# Fitting an antibody to the charged strands of a TNase-like protein

How does an antibody grip a surface that water already suits so well? This site on a TNase-like domain-containing protein from Streptomyces is made of strands rich in arginines and acidic residues, with a helix alongside. A binder that covers such groups must make up for the water it displaces.

Target sequence: MRTYPARVERLVDADTLDLDIDVGFGIRVRQRVRLQGLNTPEKNTPQGKAANAWVTEWLAQRAPDLIVETHSREKYGRWLATLTATDGACLNDDLIDAGHAAPYDGTGPRPLPAPKE

Starting antibody Fv: VH: EVQLVESGGGLVQPGGSLRLSCAASGFTFSQYAMNWVRQAPGKGLEWVGEIKIIPARYTTHYAESVKGRFTISRDDSKNSLYLQMNSLKTEDTAVYYCARKDTGDEDSPGYTDYFDPWGQGTTVTVSS VL: DIVMTQTPLSLSVTPGQPASISCKSSQSVVQGNGLTDLNWVLQKPGQSPQRLIYEVSKRASGVPDRFSGSGSGTDFTLKISRVEAEDVGVYYCMQEFDGATFGQGTKLEIK

Predicted complex (target, then binder):
């Protein structure tokens, strides 16, 4: 298990974040990560903007101190990650539960969350 | 087009206060950390401070020379960055620039930071 | 705080000749992944500062290829292979590894 303390530096997209990661011993790395196991709507759509706003609020309540778990590198070299707050809340799961992301294992067509009821 | 425009500079007496503004346009302001940098007449650039974004709880950091006297704030709904300067000293005389902290999105998943763009600056003169 | 030290503080160069500016940091500005938070900023006379070089050696958009950056660890260099009249100004190195700090600046003038 590869978990590290991290701070959010920038929200690039609802599923893509720039993190300042503490890997111990005074060593820091800055990584653009993608959230593992999900897909969000394109950022320039109304649904994508709503997802971005939702993630911003989630982070505002729980940052700056997060735990990042790194998994594997996706097709474009970015690390796939799970982000957890110190209260145990998981951003990846909460995004799906809130209807802003659909589960996605990286294979086949990219799913979208169901339209709002 | 991405732009930053500072305002609020002027002449103020030592011990006085002044509030600078930086109006941002052409980008999603709320997604970027913002910085103030100053330049005294005939001198080099000096970093003043930074305010981060809402996911980092708007954390601020300041140069030692201004700690306790200057306060950086932002209003994301107005795309505006502010610098409240209190207990001004003659050595605070400078042109004040705002700058956006941006990241490279090069070939690697890692990133580094840089300032781009910079505003045109607003002049603060502290003199009796 | 990380102190950035530039040498020389002033250069007077004949057009067409090279120029070289050194920047030393008081401690490493290198991330654990090898990326280096070292930038160069140019301020032309009467203008705001502008990005010139980022990540040690990467030229900002519109920067001519006569500008090159190099270095590692704590020692960095900006080179101009052939100085032109439009290159006059003050050049600053800048680190963003821990906070932000600038070198003193190097003023480039034409002889």
């Amino acid at each position: 298990m590869r978990t590290y303390p991290a701070r959010v530096e920038r929200l690039v997209d609802a599923d893509t974040l720039d993190l300042d990661i503490d890997v111990g011993f005074g060593i820091r790395v800055r990584q653009r990560v993608r959230l593992q196991g999900l897909n969000t709507p394109e950022k320039n759509t109304p649904q994508g903007k709503a997802a971005n706003a939702w993630v911003t609020e989630w982070l505002a309540q729980r940052a700056p101190d997060l735990i990042v778990e790194t998994h594997s590198r996706e097709k474009y070299g970015r690390w796939l990650a799970t982000l957890t707050a110190t209260d145990g809340a998981c951003l990846n799961d909460d995004l799906i539960d809130a209807g802003h992301a659909a589960p996605y294992d990286g294979t086949g067509p990219r799913p979208l969350p169901a339209p709002k009821e | 087009e991405v732009q930053l425009v500072e305002s609020g500079g002027g002449l103020v007496q030592p011990g006085g206060s002044l509030r600078l503004s930086c109006a941002a346009s052409g980008f999603t302001f709320s997604q970027y950390a913002m910085n103030w940098v100053r330049q005294a007449p005939g001198k080099g650039l000096e970093w003043v401070g930074e305010i981060k974004i809402i996911p980092a709880r708007y954390t601020t950091h300041y140069a030692e020379s201004v700690k306790g006297r200057f306060t950086i704030s932002r209003d994301d709904s107005k795309n505006s960055l502010y610098l409240q300067m209190n207990s001004l000293k003659t050595e605070d005389t400078a042109v004040y620039y705002c700058a956006r902290k941006d990241t490279g999105d090069e070939d690697s998943p890692g990133y580094t930071d840089y300032f781009d763009p910079w505003g045109q600056g607003t002049t603060v003169t502290v003199s009796s | 705080d990380i102190v950035m030290t530039q040498t020389p503080l002033s250069l007077s160069v004949t057009p067409g000749q090279p120029a070289s500016i050194s920047c030393k940091s008081s401690q490493s500005v290198v991330q654990g992944n090898g990326l280096t938070d070292l930038n160069w900023v140019l301020q032309k006379p009467g203008q705001s500062p502008q990005r010139l070089i980022y990540e040690v050696s990467k030229r900002a958009s519109g920067v001519p290829d006569r500008f090159s950056g190099s270095g590692s660890g704590t020692d960095f260099t900006l080179k101009i292979s052939r100085v032109e009249a439009e290159d006059v100004g003050v050049y600053y190195c800048m680190q963003e590894f821990d906070g932000a700090t600038f070198g003193q600046g190097t003023k480039l003038e034409i002889k």

All structures and outcomes here are computed predictions, not measurements. The prefixes H: and L: mark the antibody's heavy and light chains, and target residues have no prefix. Numbering is sequential along each chain.

## Aromatic side chains along the strands

What follows from changing H:tyrosine 111 to glycine? This CDR-H3 ring lies against Glu9, Asp18, Leu19, Arg30 and Gln31. Its hydroxyl hydrogen-bonds to the Leu19 backbone, and its main chain pairs with that of Arg30.

Prediction: The design is predicted to bind far worse than the start, which remains the running best. No reliable bound arrangement emerges. Glycine removes the ring and adds flexibility, so the loop probably loses an anchor.

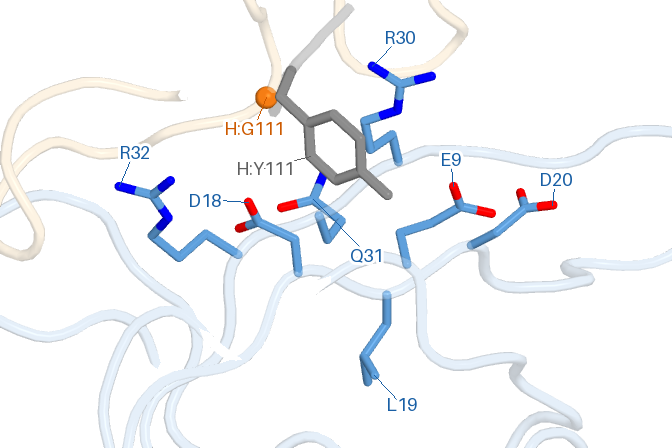
H:tyrosine 111 to glycine, with the old side chain in gray, the new residue in orange, and target residues including Glu9, Leu19 and Arg30 in blue. Only one of the repeated predictions is pictured each time, with dashes for its possible hydrogen bonds; the text goes by what most predictions agree on, which may be fewer bonds.

How does L:phenylalanine 97 to tyrosine fare? This CDR-L3 residue meets the target through a hydrogen bond from its backbone to Arg30.

Prediction: Binding is predicted to be better, and this design becomes the running best. Tyrosine keeps that bond, rests against Arg28 and hydrogen-bonds with it. Elsewhere, H:Arg57 bonds to the Ala60 backbone and H:Lys101 forms a salt bridge with Glu9. The hydroxyl likely helps fasten the ring to the strand.

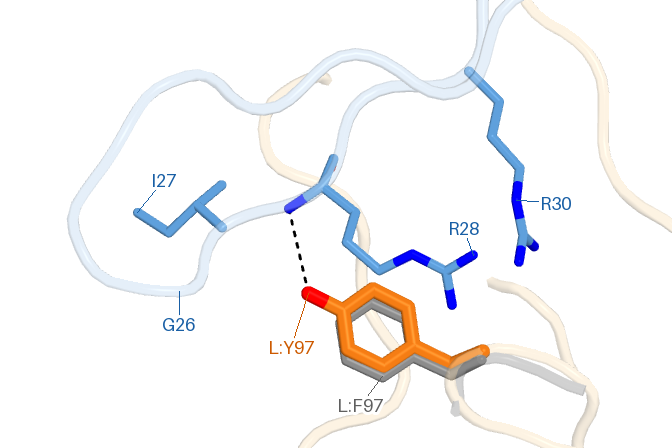
L:phenylalanine 97 to tyrosine, beside target Gly26, Ile27, Arg28 and Arg30.

What about H:tyrosine 32 to phenylalanine? In CDR-H1, the tyrosine both leans on Arg10 and hydrogen-bonds to it.

Prediction: This design is predicted to bind about as well as the running best, so tyrosine stays. Phenylalanine keeps the packing without the hydrogen bond, suggesting that the bond adds little.

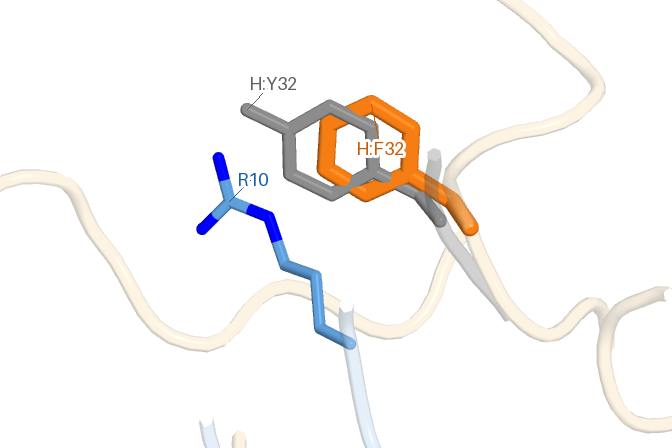
H:tyrosine 32 to phenylalanine, next to target Arg10.

What does L:aspartate 98 to tyrosine do? The aspartate, in CDR-L3, only grazes Arg28.

Prediction: Predicted binding is essentially unchanged, and the mutation is left behind. The tyrosine finds no lasting partner. In the heavy chain, H:Lys52 gains a salt bridge to Glu9 while H:Asp102 loses one to Arg10, among other shifts that may cancel out.

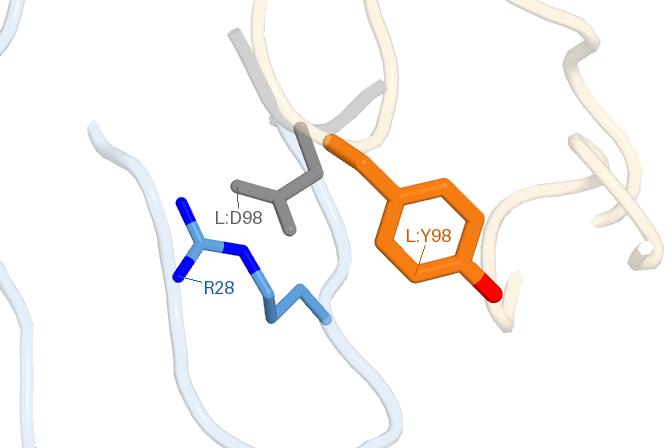
L:aspartate 98 to tyrosine, with target Arg28.

What is the effect of H:tyrosine 111 to asparagine? In the running best, the tyrosine has its original packing and backbone bonds, plus a hydrogen bond to Glu9.

Prediction: Far worse binding is predicted, and the running best stands. The complex has no dependable pose. Asparagine can form hydrogen bonds, but it is probably too short and polar to replace the ring.

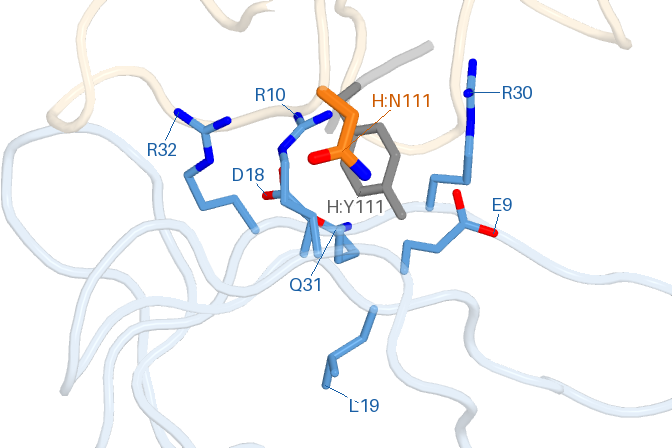
H:tyrosine 111 to asparagine, among target Glu9, Asp18, Leu19, Arg30 and Gln31.

How does H:tyrosine 111 to glycine fare with L:Tyr97 present? The heavy-chain ring still spans Glu9, Asp18, Leu19, Arg30 and Gln31.

Prediction: Again the design is predicted to bind far worse, and it is dropped. Its placement on the target is uncertain. The added light-chain contacts apparently cannot compensate for the missing ring.

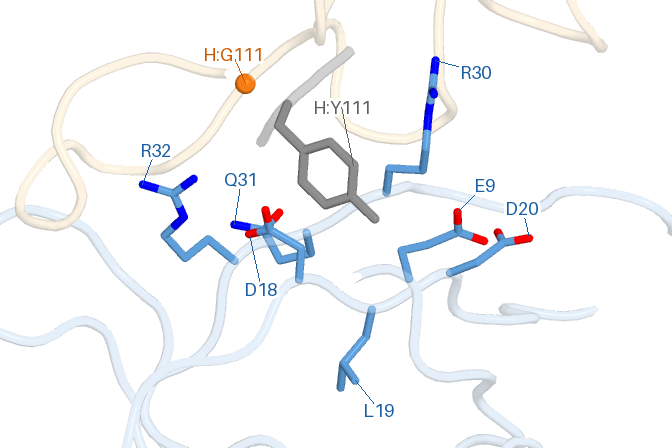
H:tyrosine 111 to glycine, surrounded by target Glu9, Asp18, Leu19, Arg30 and Gln31.

What happens on changing L:tyrosine 97 to arginine? The tyrosine lies against Arg28 and hydrogen-bonds with both Arg28 and Arg30.

Prediction: The arginine design is predicted to bind worse, so tyrosine is retained. The new residue holds no steady contact, and heavy-chain contacts rearrange, with H:Lys101 losing Glu9. A flexible, positive side chain is probably a poor neighbor for the target's arginines.

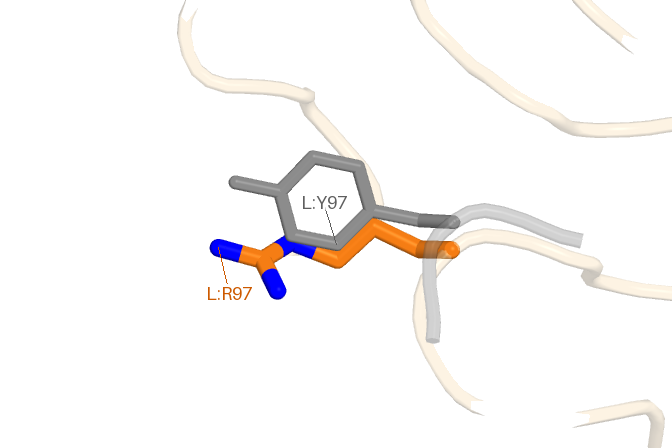
L:tyrosine 97 to arginine, with the old binder laid onto the new pose and no target residue near enough to draw.

## CDR-H2 and CDR-H3 against helix and strands

How does the helix respond to H:isoleucine 54 to valine? This CDR-H2 isoleucine sits against Ala60.

Prediction: The two designs are predicted to bind about equally, and isoleucine remains. Valine touches Thr56 instead, one helical turn away, which looks like an even trade.

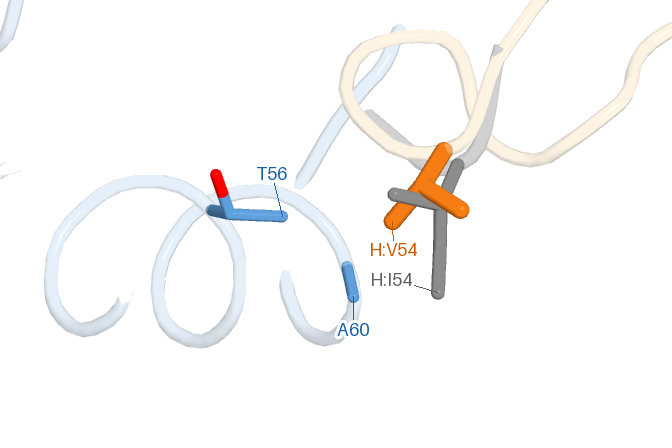
H:isoleucine 54 to valine, near target Thr56 and Ala60.

What comes of H:tyrosine 111 to phenylalanine? The tyrosine's ring lies across the strands, while its hydroxyl bonds to Glu9 and the Leu19 backbone.

Prediction: This design is predicted to bind better and takes over as the running best. Phenylalanine preserves the packing and the main-chain pairing with Arg30. Nearby, Arg10 gains contact with H:Ile53 and loses polar links to CDR-H3. The hydroxyl's bonds may not have repaid the cost of taking it out of water.

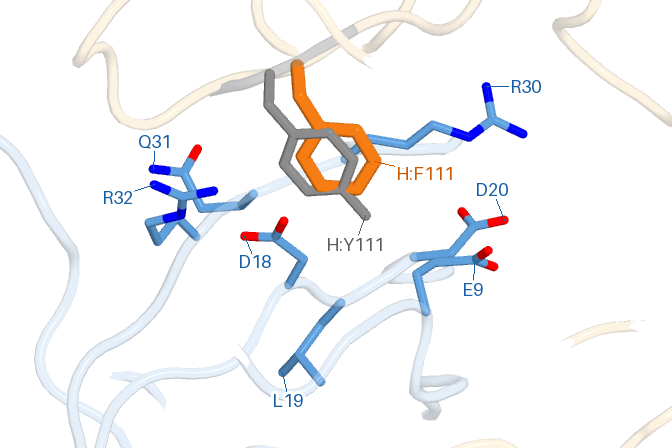
H:tyrosine 111 to phenylalanine, amid target Glu9, Asp18, Leu19, Arg30 and Gln31.

What does H:isoleucine 53 to leucine bring? In the running best, this CDR-H2 residue rests on Arg10.

Prediction: Leucine is predicted to make binding worse and is not kept. It touches Glu9 as well as Arg10, and H:Gly104 and H:Asp105 regain their links to Arg10. These added contacts do not explain the decline.

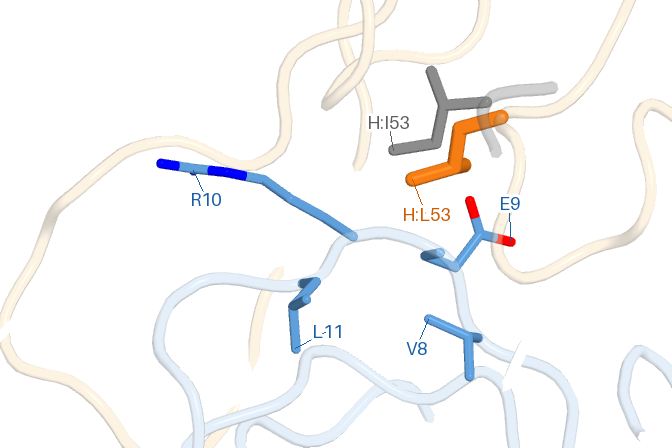
H:isoleucine 53 to leucine, alongside target Val8, Glu9, Arg10 and Leu11.

How does H:phenylalanine 111 to isoleucine compare? The phenylalanine contacts Glu9, Asp18, Leu19, Arg30 and Gln31, and pairs with the Arg30 backbone.

Prediction: Worse binding is predicted, so phenylalanine stays. Isoleucine reaches Arg32 but gives up Glu9, Leu19 and the backbone pairing. CDR-L1 also loses contacts along Arg28 to Arg30. The branched side chain probably seats the loop differently from a flat ring, disturbing the light chain too.

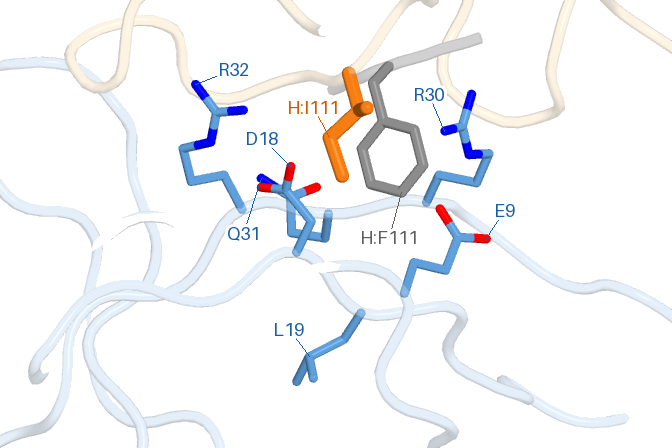
H:phenylalanine 111 to isoleucine, with target Glu9, Asp18, Leu19, Arg30, Gln31 and Arg32.

What results from H:arginine 57 to valine? This CDR-H2 arginine runs along Ala60, Ala63 and Pro64 at the helix end and hydrogen-bonds to the Ala60 backbone.

Prediction: The design is predicted to bind worse, leaving arginine in place. Valine still touches Ala63 and Pro64 but loses Ala60, and new packing by H:Ile54 does not make up for it. Arginine's reach and charge likely suit the carbonyls exposed where a helix ends.

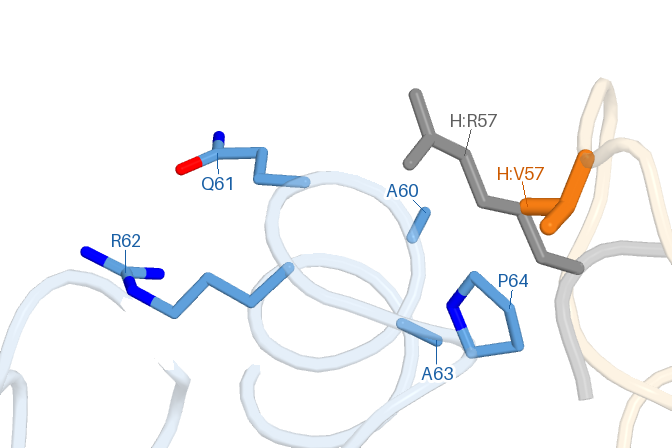
H:arginine 57 to valine, by the target stretch from Ala60 to Pro64.

## The loops around Arg30

What changes with L:asparagine 33 to serine? In CDR-L1, the asparagine lies against Val29.

Prediction: Binding is predicted to stay about the same, and the running best is unchanged. Serine only brushes Val29 and Gln31, so close packing here seems to contribute little.

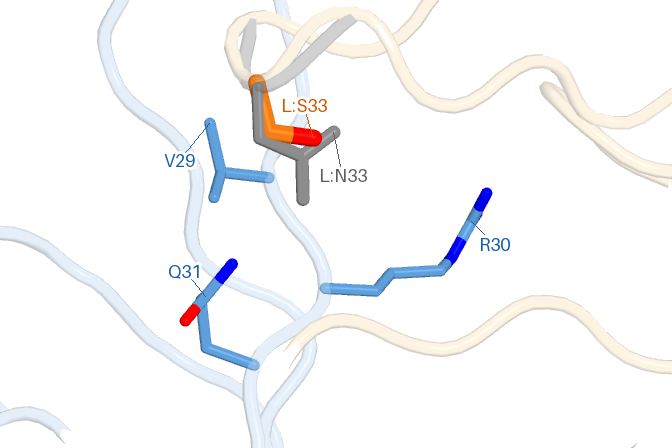
L:asparagine 33 to serine, opposite target Val29, Arg30 and Gln31.

And H:phenylalanine 111 to histidine? The phenyl ring reaches from Glu9 across Asp18 and Leu19 to Arg30 and Gln31.

Prediction: With histidine, the design is predicted to bind worse and is set aside. Backbone pairing with Arg30 survives, but packing against Glu9 and Leu19 is gone. A smaller, more polar ring probably fills this space less well.

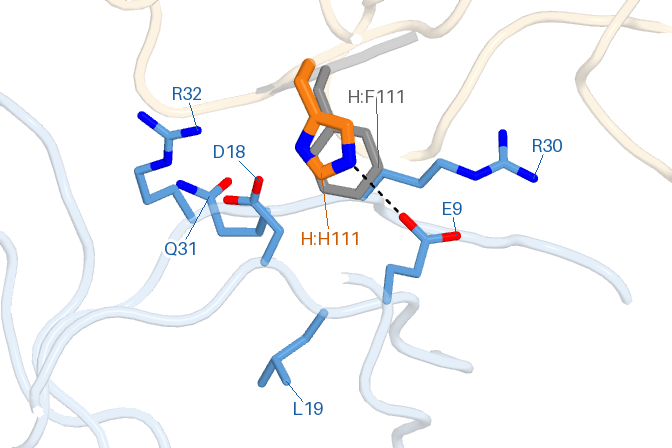
H:phenylalanine 111 to histidine, among target Glu9, Asp18, Leu19, Arg30 and Gln31.

What follows from H:aspartate 113 to tyrosine? This CDR-H3 aspartate has no steady target contact in the running best, though in the starting design it sits near the like-charged Glu9.

Prediction: Better binding is predicted, and the mutation joins the running best. Tyrosine hydrogen-bonds to Glu9 and packs against Glu9 and Arg30. Elsewhere, H:Gln31 engages Arg10 and H:Arg57 bonds to the Gln61 backbone. The gain plausibly comes from replacing an idle charge with a neutral side chain long enough to reach both strands.

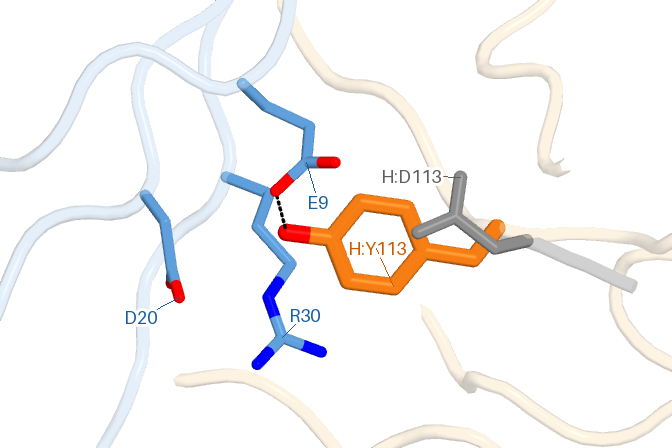
H:aspartate 113 to tyrosine, beside target Glu9, Asp20 and Arg30.

## The helix face and the Arg10 flank

How does H:isoleucine 54 to leucine fare? The isoleucine still meets the helix at Ala60.

Prediction: The leucine design is predicted to bind better and becomes the running best. It touches Thr56 and Ala60 together, whereas valine and isoleucine each settle on one. Branching farther from the backbone likely lets leucine span the helical turn.

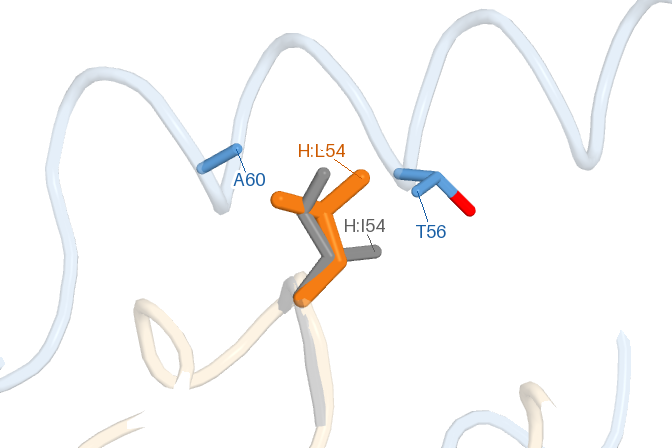
H:isoleucine 54 to leucine, with target Thr56 and Ala60.

What does H:glutamine 31 to asparagine do? In the current running best, this CDR-H1 glutamine only skims Arg10 and Leu11.

Prediction: This design is predicted to bind worse, so glutamine is kept. Asparagine grazes Arg10 alone, and H:Arg57 loses its bond to the Gln61 backbone. Shorter reach may matter, but such faint contacts do not clearly explain the result.

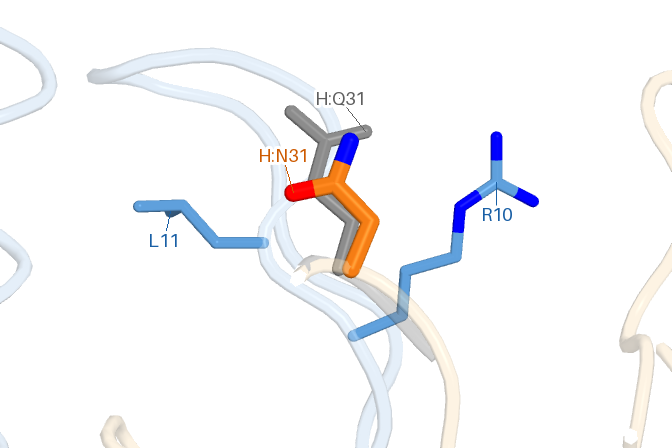
H:glutamine 31 to asparagine, near target Arg10 and Leu11.

## The interface as a whole

The overall best design combines L:phenylalanine 97 to tyrosine, H:tyrosine 111 to phenylalanine, H:aspartate 113 to tyrosine and H:isoleucine 54 to leucine. It is predicted to bind far better than the start, with a confidently modelled interface.

Final sequence: VH: EVQLVESGGGLVQPGGSLRLSCAASGFTFSQYAMNWVRQAPGKGLEWVGEIKILPARYTTHYAESVKGRFTISRDDSKNSLYLQMNSLKTEDTAVYYCARKDTGDEDSPGFTYYFDPWGQGTTVTVSS VL: DIVMTQTPLSLSVTPGQPASISCKSSQSVVQGNGLTDLNWVLQKPGQSPQRLIYEVSKRASGVPDRFSGSGSGTDFTLKISRVEAEDVGVYYCMQEYDGATFGQGTKLEIK

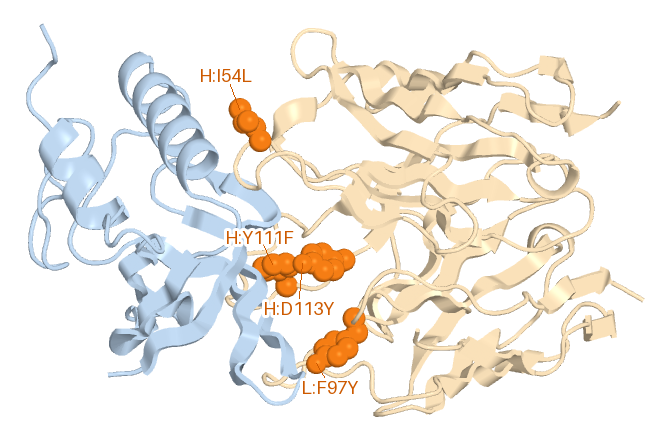
The whole final complex, with the target in pale blue, the binder in pale orange and side chains that differ from the start as orange spheres.

What does this target want from a binder? Above all, the predictions favor a large, flat, nonpolar ring at H:111, lying across the strands while its backbone pairs with Arg30. Phenylalanine leads, followed by tyrosine. Tyrosine is favored at L:97 and H:113, where it combines packing with hydrogen bonds, to Arg28 and Glu9 respectively. At the helix, the predictions favor leucine at H:54 and the long, hydrogen-bonding arginine at H:57.

Complementary charges surround these positions in the final model. H:Lys52 and H:Lys101 pair with Glu9, while binder aspartates meet Arg10, Arg30 and Arg78, though no mutation tests these bridges directly. H:32 tolerates phenylalanine, L:33 serine and L:98 tyrosine, each without a clear gain.

The predictions argue most strongly against glycine or asparagine at H:111, and also disfavor isoleucine or histidine there. They likewise weigh against arginine at L:97, valine at H:57, and even the conservative swaps to leucine at H:53 and asparagine at H:31.